Mutating a nanobody against an Acinetobacter protein

The nanobody covered a stretch of beta sheet, an adjoining acidic loop and the side of a helix on its target, an Acinetobacter protein containing a regulator of ribonuclease activity B domain. All structures and changes in binding described here came from computation, not experiment.

Target sequence: MQNEIDEASTLNTLNRMSNAGLDLTQPRLFDFQLWLPNQGAAIQISQEVFNMGFKASIYQDDEDRSWTCECSKVIIPSFENVIEIERKLHFLAQSYDGYSDGFGTMG

Starting nanobody: QVQLVESGGGLVQPRGSLRLSCAASGFTFNILGMSWYRQAPGKEREMVSTIRFASGITNYSDSVKGRFTISRDNAKNTVYLHMNSLKPEDTAVYYCNAKALGGNPWGQGTQVTVSS

Predicted structure:
Amino acid sequence: MQNEIDEASTLNTLNRMSNAGLDLTQPRLFDFQLWLPNQGAAIQISQEVFNMGFKASIYQDDEDRSWTCECSKVIIPSFENVIEIERKLHFLAQSYDGYSDGFGTMG
Amino acid sequence: QVQLVESGGGLVQPRGSLRLSCAASGFTFNILGMSWYRQAPGKEREMVSTIRFASGITNYSDSVKGRFTISRDNAKNTVYLHMNSLKPEDTAVYYCNAKALGGNPWGQGTQVTVSS
Repeated sequence: MQNEIDEASTLNTLNRMSNAGLDLTQPRLFDFQLWLPNQGAAIQISQEVFNMGFKASIYQDDEDRSWTCECSKVIIPSFENVIEIERKLHFLAQSYDGYSDGFGTMG
Repeated sequence: QVQLVESGGGLVQPRGSLRLSCAASGFTFNILGMSWYRQAPGKEREMVSTIRFASGITNYSDSVKGRFTISRDNAKNTVYLHMNSLKPEDTAVYYCNAKALGGNPWGQGTQVTVSS
């Protein structure tokens, strides 16, 4: 199953971060997760996101043996910037039968 | 750091129902999904159900499909396991586990006992 980016969910997440005291007007390291069905897809997409300016790492999920590409970049995490990245990464992941699986930050 | 607290366990009769909760507190912005596991006495801990937060995709072990439902309250950092048609074989300590950046923390567990 593949979903379009849920803009309301993204906005809600960013609002919760702001309400918790994170200053979203400053550069922050954000991590975007991509779900991939196999290792080959994960390797290929990691190279592509590296060329887009992300740091990338891949690993296999212990529960369903799917693959994840963690795409990390320092950004100013406005709604517009985050949603644009989510859409670009989701579109890219779809060419490998994958999808954008959310984002987070360590603070 | 995130802490996970399960609740809702207890003693229930066969064919009964129970709802487990897993509440996340602390810094939660690195959590991308949650899973329920269970461990019966003398057995290995096994996956019961998973939910991925962004996609909403859920998975279930064969032993609980059709009887258990995992759900999330998007307004809270809480995940539920709705358990119906309970059997003695469902007796176990149920644990929640977060899929998070930087680690996969576990809760303390909540006991579910299905017996007459």

Residues are numbered sequentially along each chain, not by an antibody scheme. Of the binder's three recognition loops, CDR1 lay against the helix and sheet, while CDR2 and CDR3 met the sheet and acidic loop. Each candidate was made by mutating the incumbent, the best binder so far.

The first candidate changed lysine 99 to histidine in CDR3, where the lysine formed salt bridges with target Asp61 and Glu63. Predicted affinity fell sharply, and no reliable binding pose emerged. Histidine is shorter and mostly uncharged at neutral pH, so it probably could not maintain those bridges.

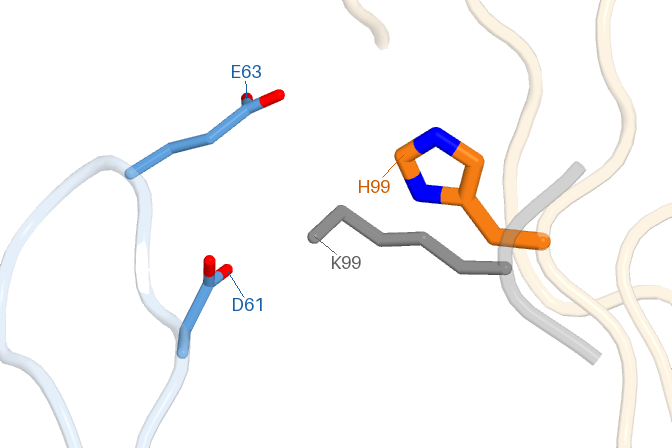
Lysine 99 (gray) to histidine (orange), with target Asp61 and Glu63 in blue. Here and below, any dashes link polar atoms that lie close in one sampled model; the discussion ignores those that don't recur across predictions.

The next combined phenylalanine 29 to tyrosine, serine 55 to aspartate and lysine 99 to tyrosine. In CDR1, Phe29 rested on target Arg16, Met17 and Ala20; in CDR2, Ser55 touched target Tyr99; Lys99 held its salt bridges. The candidate scored far below the incumbent and could not be placed with confidence. Losing a positive charge and adding a negative one plausibly suited this acidic surface poorly, though no mutation could be singled out.

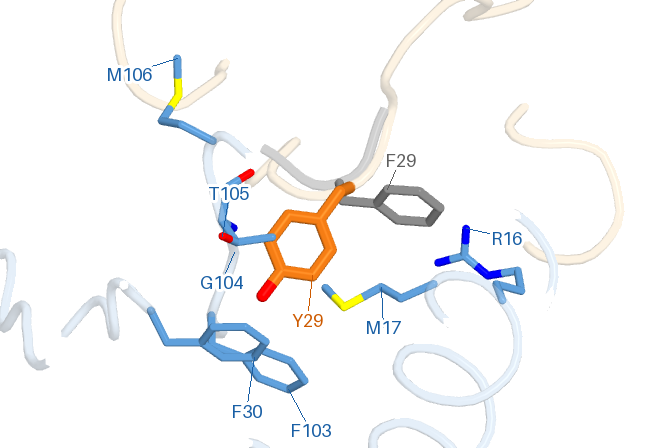
Phenylalanine 29 to tyrosine, overlaid on the earlier pose beside target Arg16 and Met17.

Lysine 99 to arginine again replaced the partner of target Asp61 and Glu63. The mutation was predicted to be beneficial, and this candidate became the incumbent. Arg99 bridged target Asp61 and Asp101 and hydrogen-bonded to Gln33, Tyr59 and Thr68. Its broad guanidinium group probably helped by keeping the charge while offering more hydrogen-bond donors.

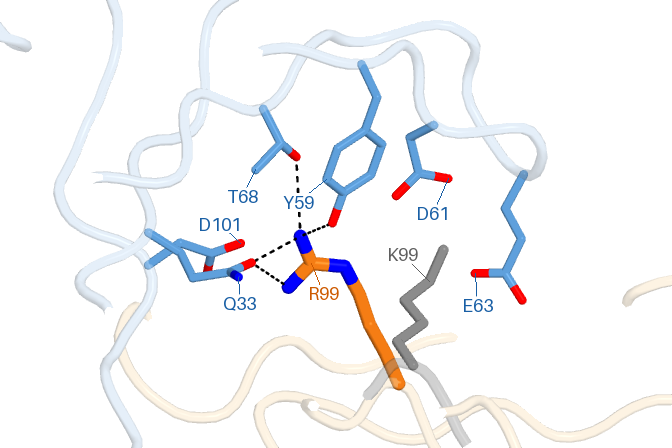
Lysine 99 to arginine, among target Gln33, Tyr59, Asp61, Thr68 and Asp101.

With Arg99 carried forward, phenylalanine 29 to tyrosine was tried alone. The original ring lay against target Arg16, Met17, Ala20 and Leu22. Computed binding went down steeply. Tyrosine only grazed the target, and neighboring binder Asn30 lost its hydrogen bond to the backbone of target Thr105. The added hydroxyl apparently unsettled this version of CDR1.

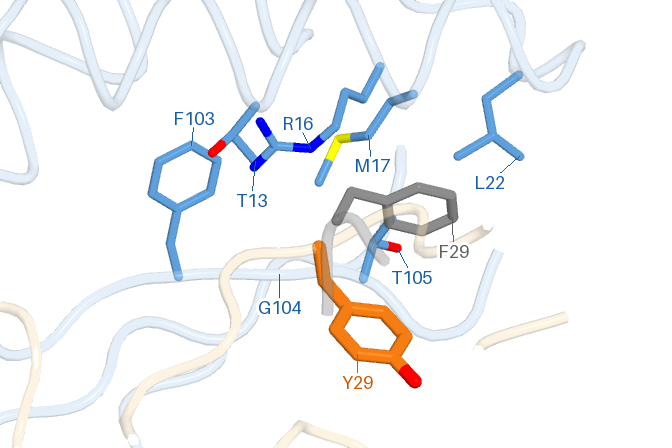
Phenylalanine 29 to tyrosine, near target Thr13, Arg16, Met17 and Thr105.

Leucine 32 to valine altered a CDR1 residue nestled against target Gln33, Gly102 and Phe103. It was predicted to be strongly deleterious, and the complex became uncertain. Valine, shorter and branched nearer the backbone, may have failed to reach the sheet.

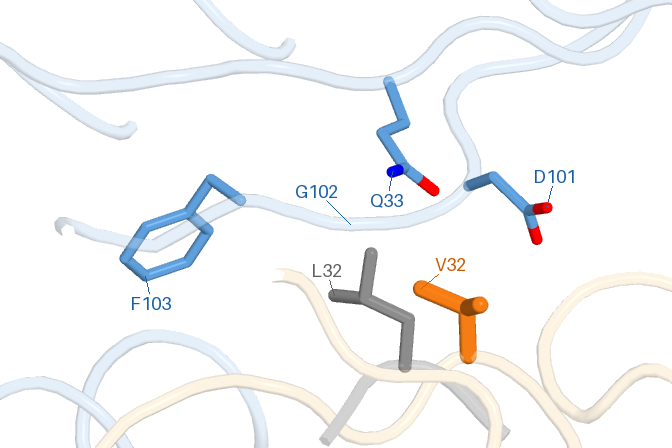
Leucine 32 to valine, beside target Gln33, Gly102 and Phe103.

In CDR2, alanine 54 to histidine enlarged a side chain touching target Asp101. The candidate scored below the incumbent. Histidine contacted both Asp101 and Gly102, but binder Arg99 lost its salt bridge to target Asp61. Accommodating the ring may have cost more nearby than it gained locally.

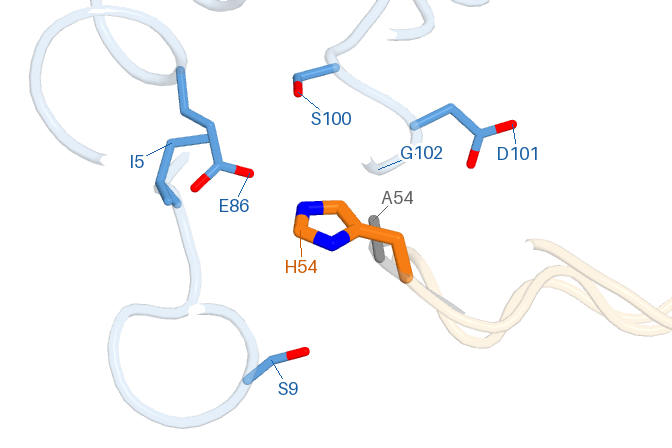
Alanine 54 to histidine, near target Asp101 and Gly102.

Arginine 52 to phenylalanine replaced a CDR2 residue that leaned on target Trp35 and formed salt bridges with Asp61, Asp64 and Asp101. Predicted affinity dropped heavily, with no dependable pose. A neutral ring cannot balance clustered carboxylates, which likely explained the loss.

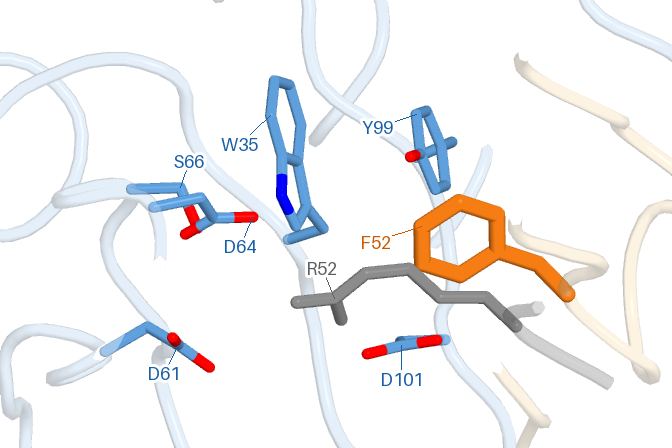
Arginine 52 to phenylalanine, with target Trp35, Asp61, Asp64 and Asp101.

Three CDR1 mutations came together: phenylalanine 29 to isoleucine, asparagine 30 to threonine and leucine 32 to serine. The original residues met the target's helix, Thr105 backbone and sheet, respectively. The set was predicted to be very harmful. Ile29 now touched target Gly104, Thr30 bonded to the backbone of target Phe103, and Ser32 met target Asp101. These sheet contacts apparently did not make up for position 29 leaving the helix.

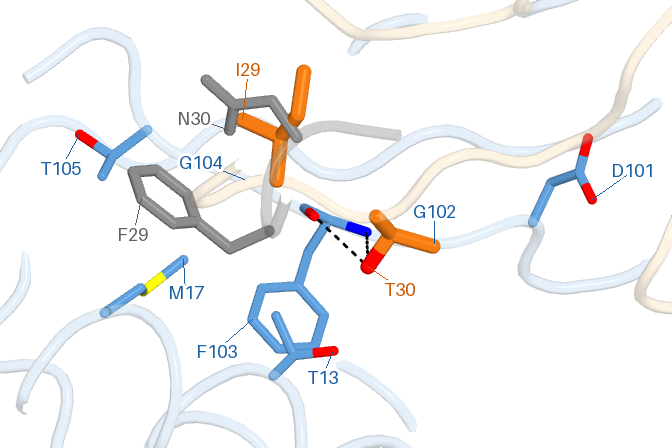
Phenylalanine 29 to isoleucine and asparagine 30 to threonine, near target Gly102, Phe103 and Gly104.

Alanine 54 to arginine put a positive charge where the methyl group touched target Asp101. Computed binding fell a long way. Arginine gained a salt bridge to target Glu86 and a hydrogen bond to the Ser100 backbone, yet binder Phe29 lost its packing against the helix. An attractive local interaction seemed to come at the expense of another loop's fit.

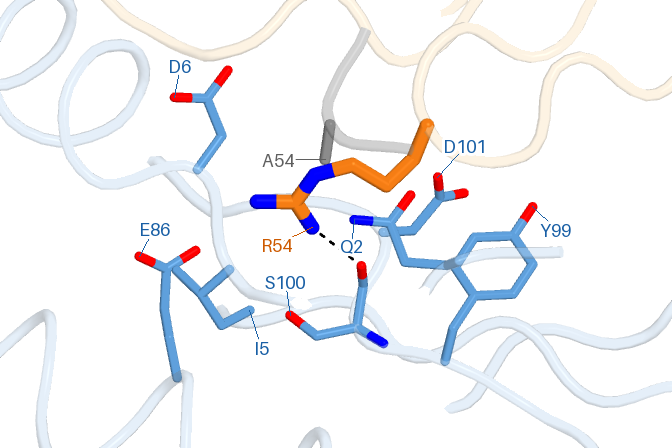
Alanine 54 to arginine, with target Glu86, Tyr99, Ser100 and Asp101.

Another candidate joined phenylalanine 29 to tyrosine, leucine 32 to phenylalanine and arginine 99 to histidine, changing residues that met the target's helix, sheet and aspartates, respectively. It scored far below the incumbent and gave no trustworthy pose. Histidine 99 was a reasonable suspect, given its earlier result alone, but its share was not isolated.

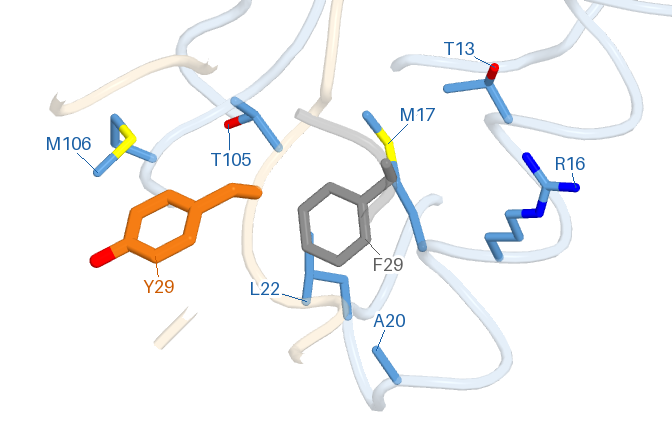
Phenylalanine 29 to tyrosine, superimposed on the earlier pose near target Arg16, Met17 and Ala20.

Isoleucine 57 to tyrosine changed a CDR2 residue resting on target Tyr99. Predicted affinity fell. The new ring left that partner and merely brushed target Asp64, suggesting that the compact aliphatic side chain fitted better.

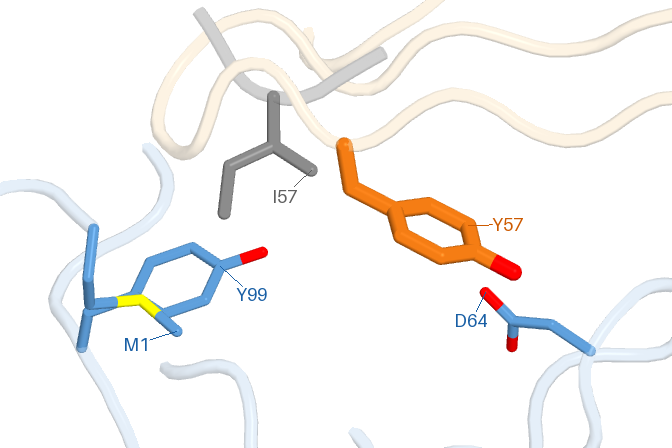
Isoleucine 57 to tyrosine, with target Asp64 and Tyr99.

Asparagine 30 to alanine replaced the amide bonded to the backbone of target Thr105. It was predicted to be deleterious. Alanine made only glancing contact with target Thr105 and Met106. Binder Phe27 gained packing nearby, apparently too little to offset the missing hydrogen bond.

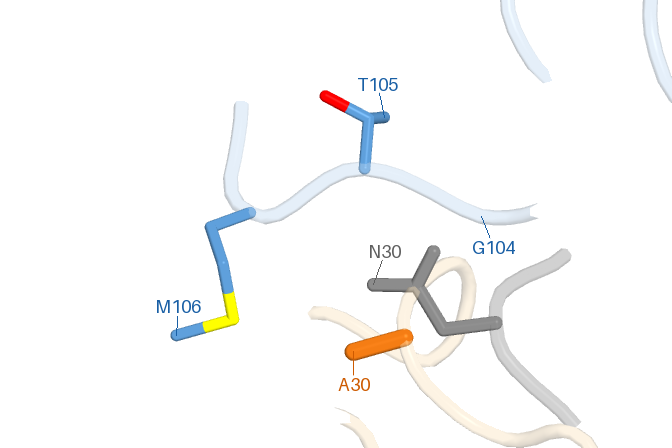
Asparagine 30 to alanine, beside target Thr105 and Met106.

Next came phenylalanine 29 to tryptophan, arginine 52 to isoleucine and leucine 101 to tyrosine. Phe29 met the target helix, Arg52 its aspartates, and Leu101, in CDR3, had started against target Asp31 and Gly104. Computed binding went down markedly, and the pose was unresolved. Removing Arg52's charge could have been enough, although both larger rings may have contributed.

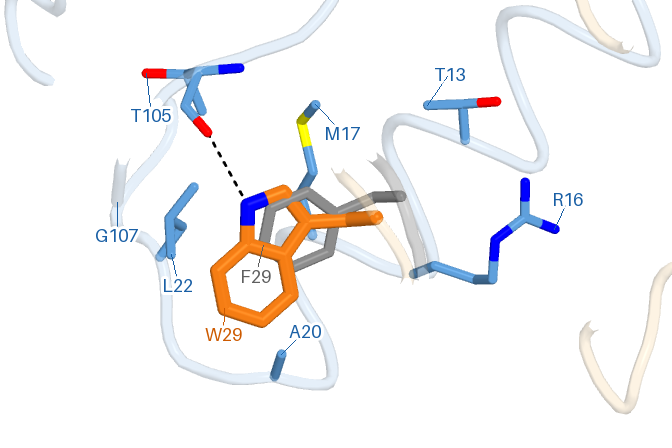
Phenylalanine 29 to tryptophan, near target Arg16, Met17, Ala20 and Leu22.

Asparagine 30 to isoleucine revisited the hydrogen-bond partner of target Thr105. The candidate scored far below the incumbent, with no convincing placement. Like alanine, isoleucine lacks a hydrogen-bonding side chain, and its branched bulk may also have crowded the loop.

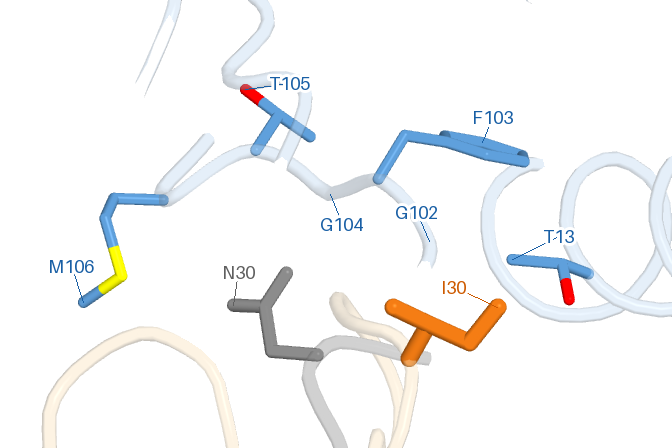
Asparagine 30 to isoleucine, near target Gly104, Thr105 and Met106.

Phenylalanine 29 to tyrosine and leucine 32 to phenylalanine were then combined with alanine 54 to valine. The old residues touched the target's helix, its sheet around Phe103, and Asp101, respectively. Predicted affinity rose, and all three mutations entered the incumbent. Tyr29 lay against target Arg16 and Met17, Phe32 covered target Gln33, Gly102 and Phe103, and Val54 kept the Asp101 contact. Binder Thr28 also gained a hydrogen bond to target Arg16. Because Tyr29 alone had fared badly, its effect seemed to depend on its companions, whose fuller packing may have seated the loop differently. None could be credited individually.

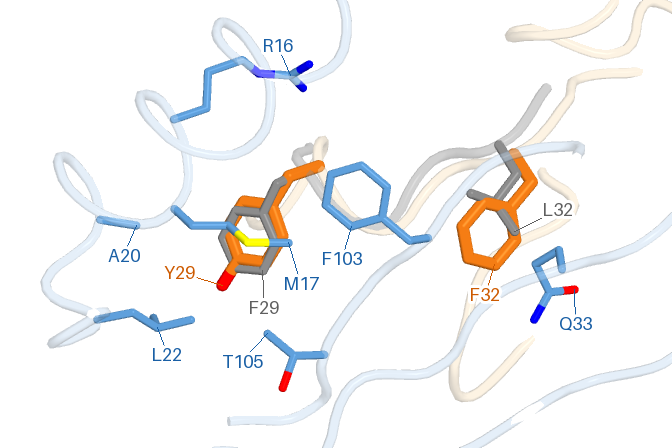
Phenylalanine 29 to tyrosine and leucine 32 to phenylalanine, with target Arg16, Met17, Gln33 and Phe103.

On this new incumbent, tyrosine 29 to arginine replaced the ring lying against target Arg16 and Met17. It was predicted to be highly harmful. Arginine kept only the Met17 contact, and binder Thr28 and Asn77 lost their hydrogen bonds to target Arg16. Lost ring packing and repulsion between the arginines were both plausible causes.

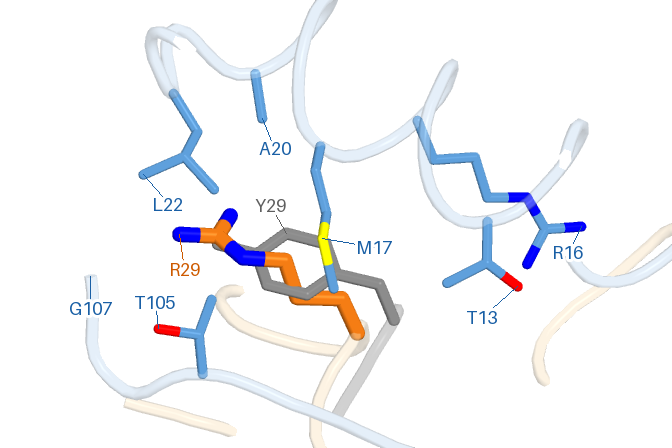
Tyrosine 29 to arginine, beside target Arg16 and Met17.

Serine 55 to phenylalanine changed a residue that by now only skimmed target Gln2 and Asp101. Computed binding went up, and the mutation was kept. The ring reached target Asn3, Glu4, His90 and Tyr99, probably burying a surface that serine was too small to cover.

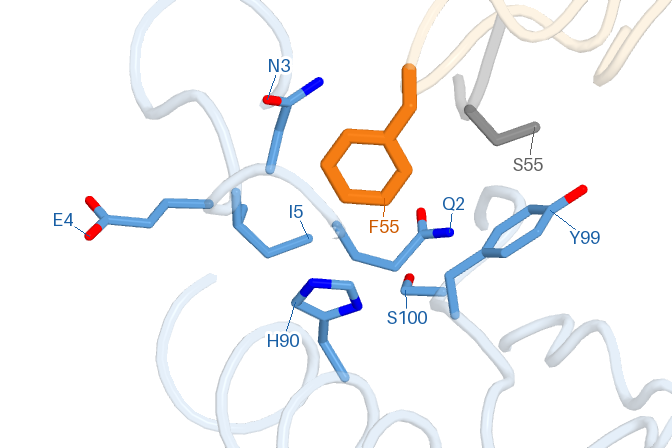
Serine 55 to phenylalanine, among target Asn3, Glu4, His90 and Tyr99.

A further candidate combined phenylalanine 32 to lysine, isoleucine 57 to valine and leucine 101 to threonine. Phe32 sat on the sheet, Ile57 on target Tyr99, and Leu101 on target Asp31 and Gly104 through Met106. Predicted affinity fell sharply. Lys32 and Thr101 both hydrogen-bonded to target Gln33, but Val57 had no stable partner, the pose shifted and binder Tyr29 left the helix. The new polar contacts seemed a poor exchange for hydrophobic packing.

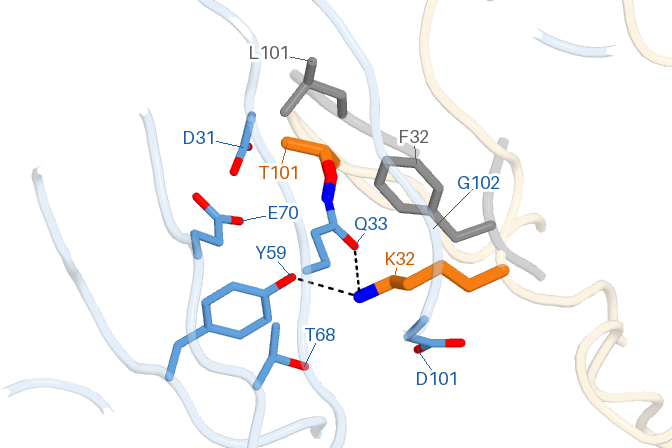
Phenylalanine 32 to lysine and leucine 101 to threonine, near target Asp31, Gln33 and Tyr59.

The best design overall carried Tyr29, Phe32, Val54, Phe55 and Arg99. It scored far above the starting nanobody, and its interface was modelled with confidence.

Final nanobody: QVQLVESGGGLVQPRGSLRLSCAASGFTYNIFGMSWYRQAPGKEREMVSTIRFVFGITNYSDSVKGRFTISRDNAKNTVYLHMNSLKPEDTAVYYCNARALGGNPWGQGTQVTVSS

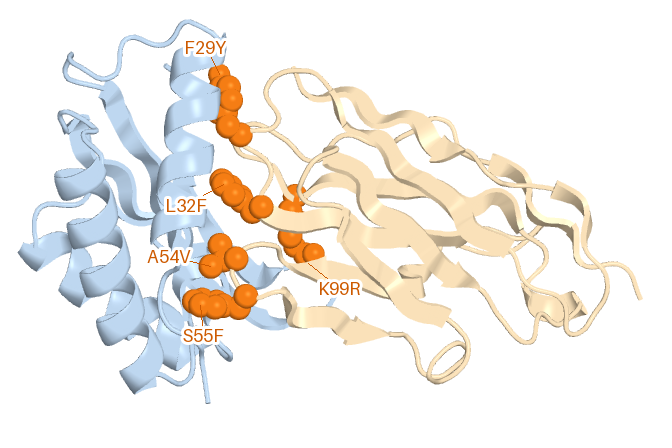
The final complex, with the target pale blue, the binder pale orange and the mutated side chains as orange spheres.

Against this target, the predictions favored long, positive side chains facing the acidic patch. In the final model, binder Arg52 paired with target Asp61, Asp64 and Asp101, while Arg99, whose partners varied between models, paired with target Asp61 and Glu63. Binder Ser35 and Tyr37 also hydrogen-bonded to Glu63, but were never varied.

Around that charged center, the predictions favored aromatic rings at binder position 29 against the helix, at 32 on the sheet and at 55 beside target His90 and Tyr99. Tyrosine at 29 did well only alongside Phe32 and Val54. The preferred binder also had asparagine at 30 to bond to the target backbone, a small nonpolar residue at 54, isoleucine at 57 and, on weaker evidence, leucine at 101. The changes they disfavored were removing the charge at 52 or 99, placing arginine at 29, making 32 smaller or polar, and putting a large polar side chain at 54, even when it made new contacts of its own.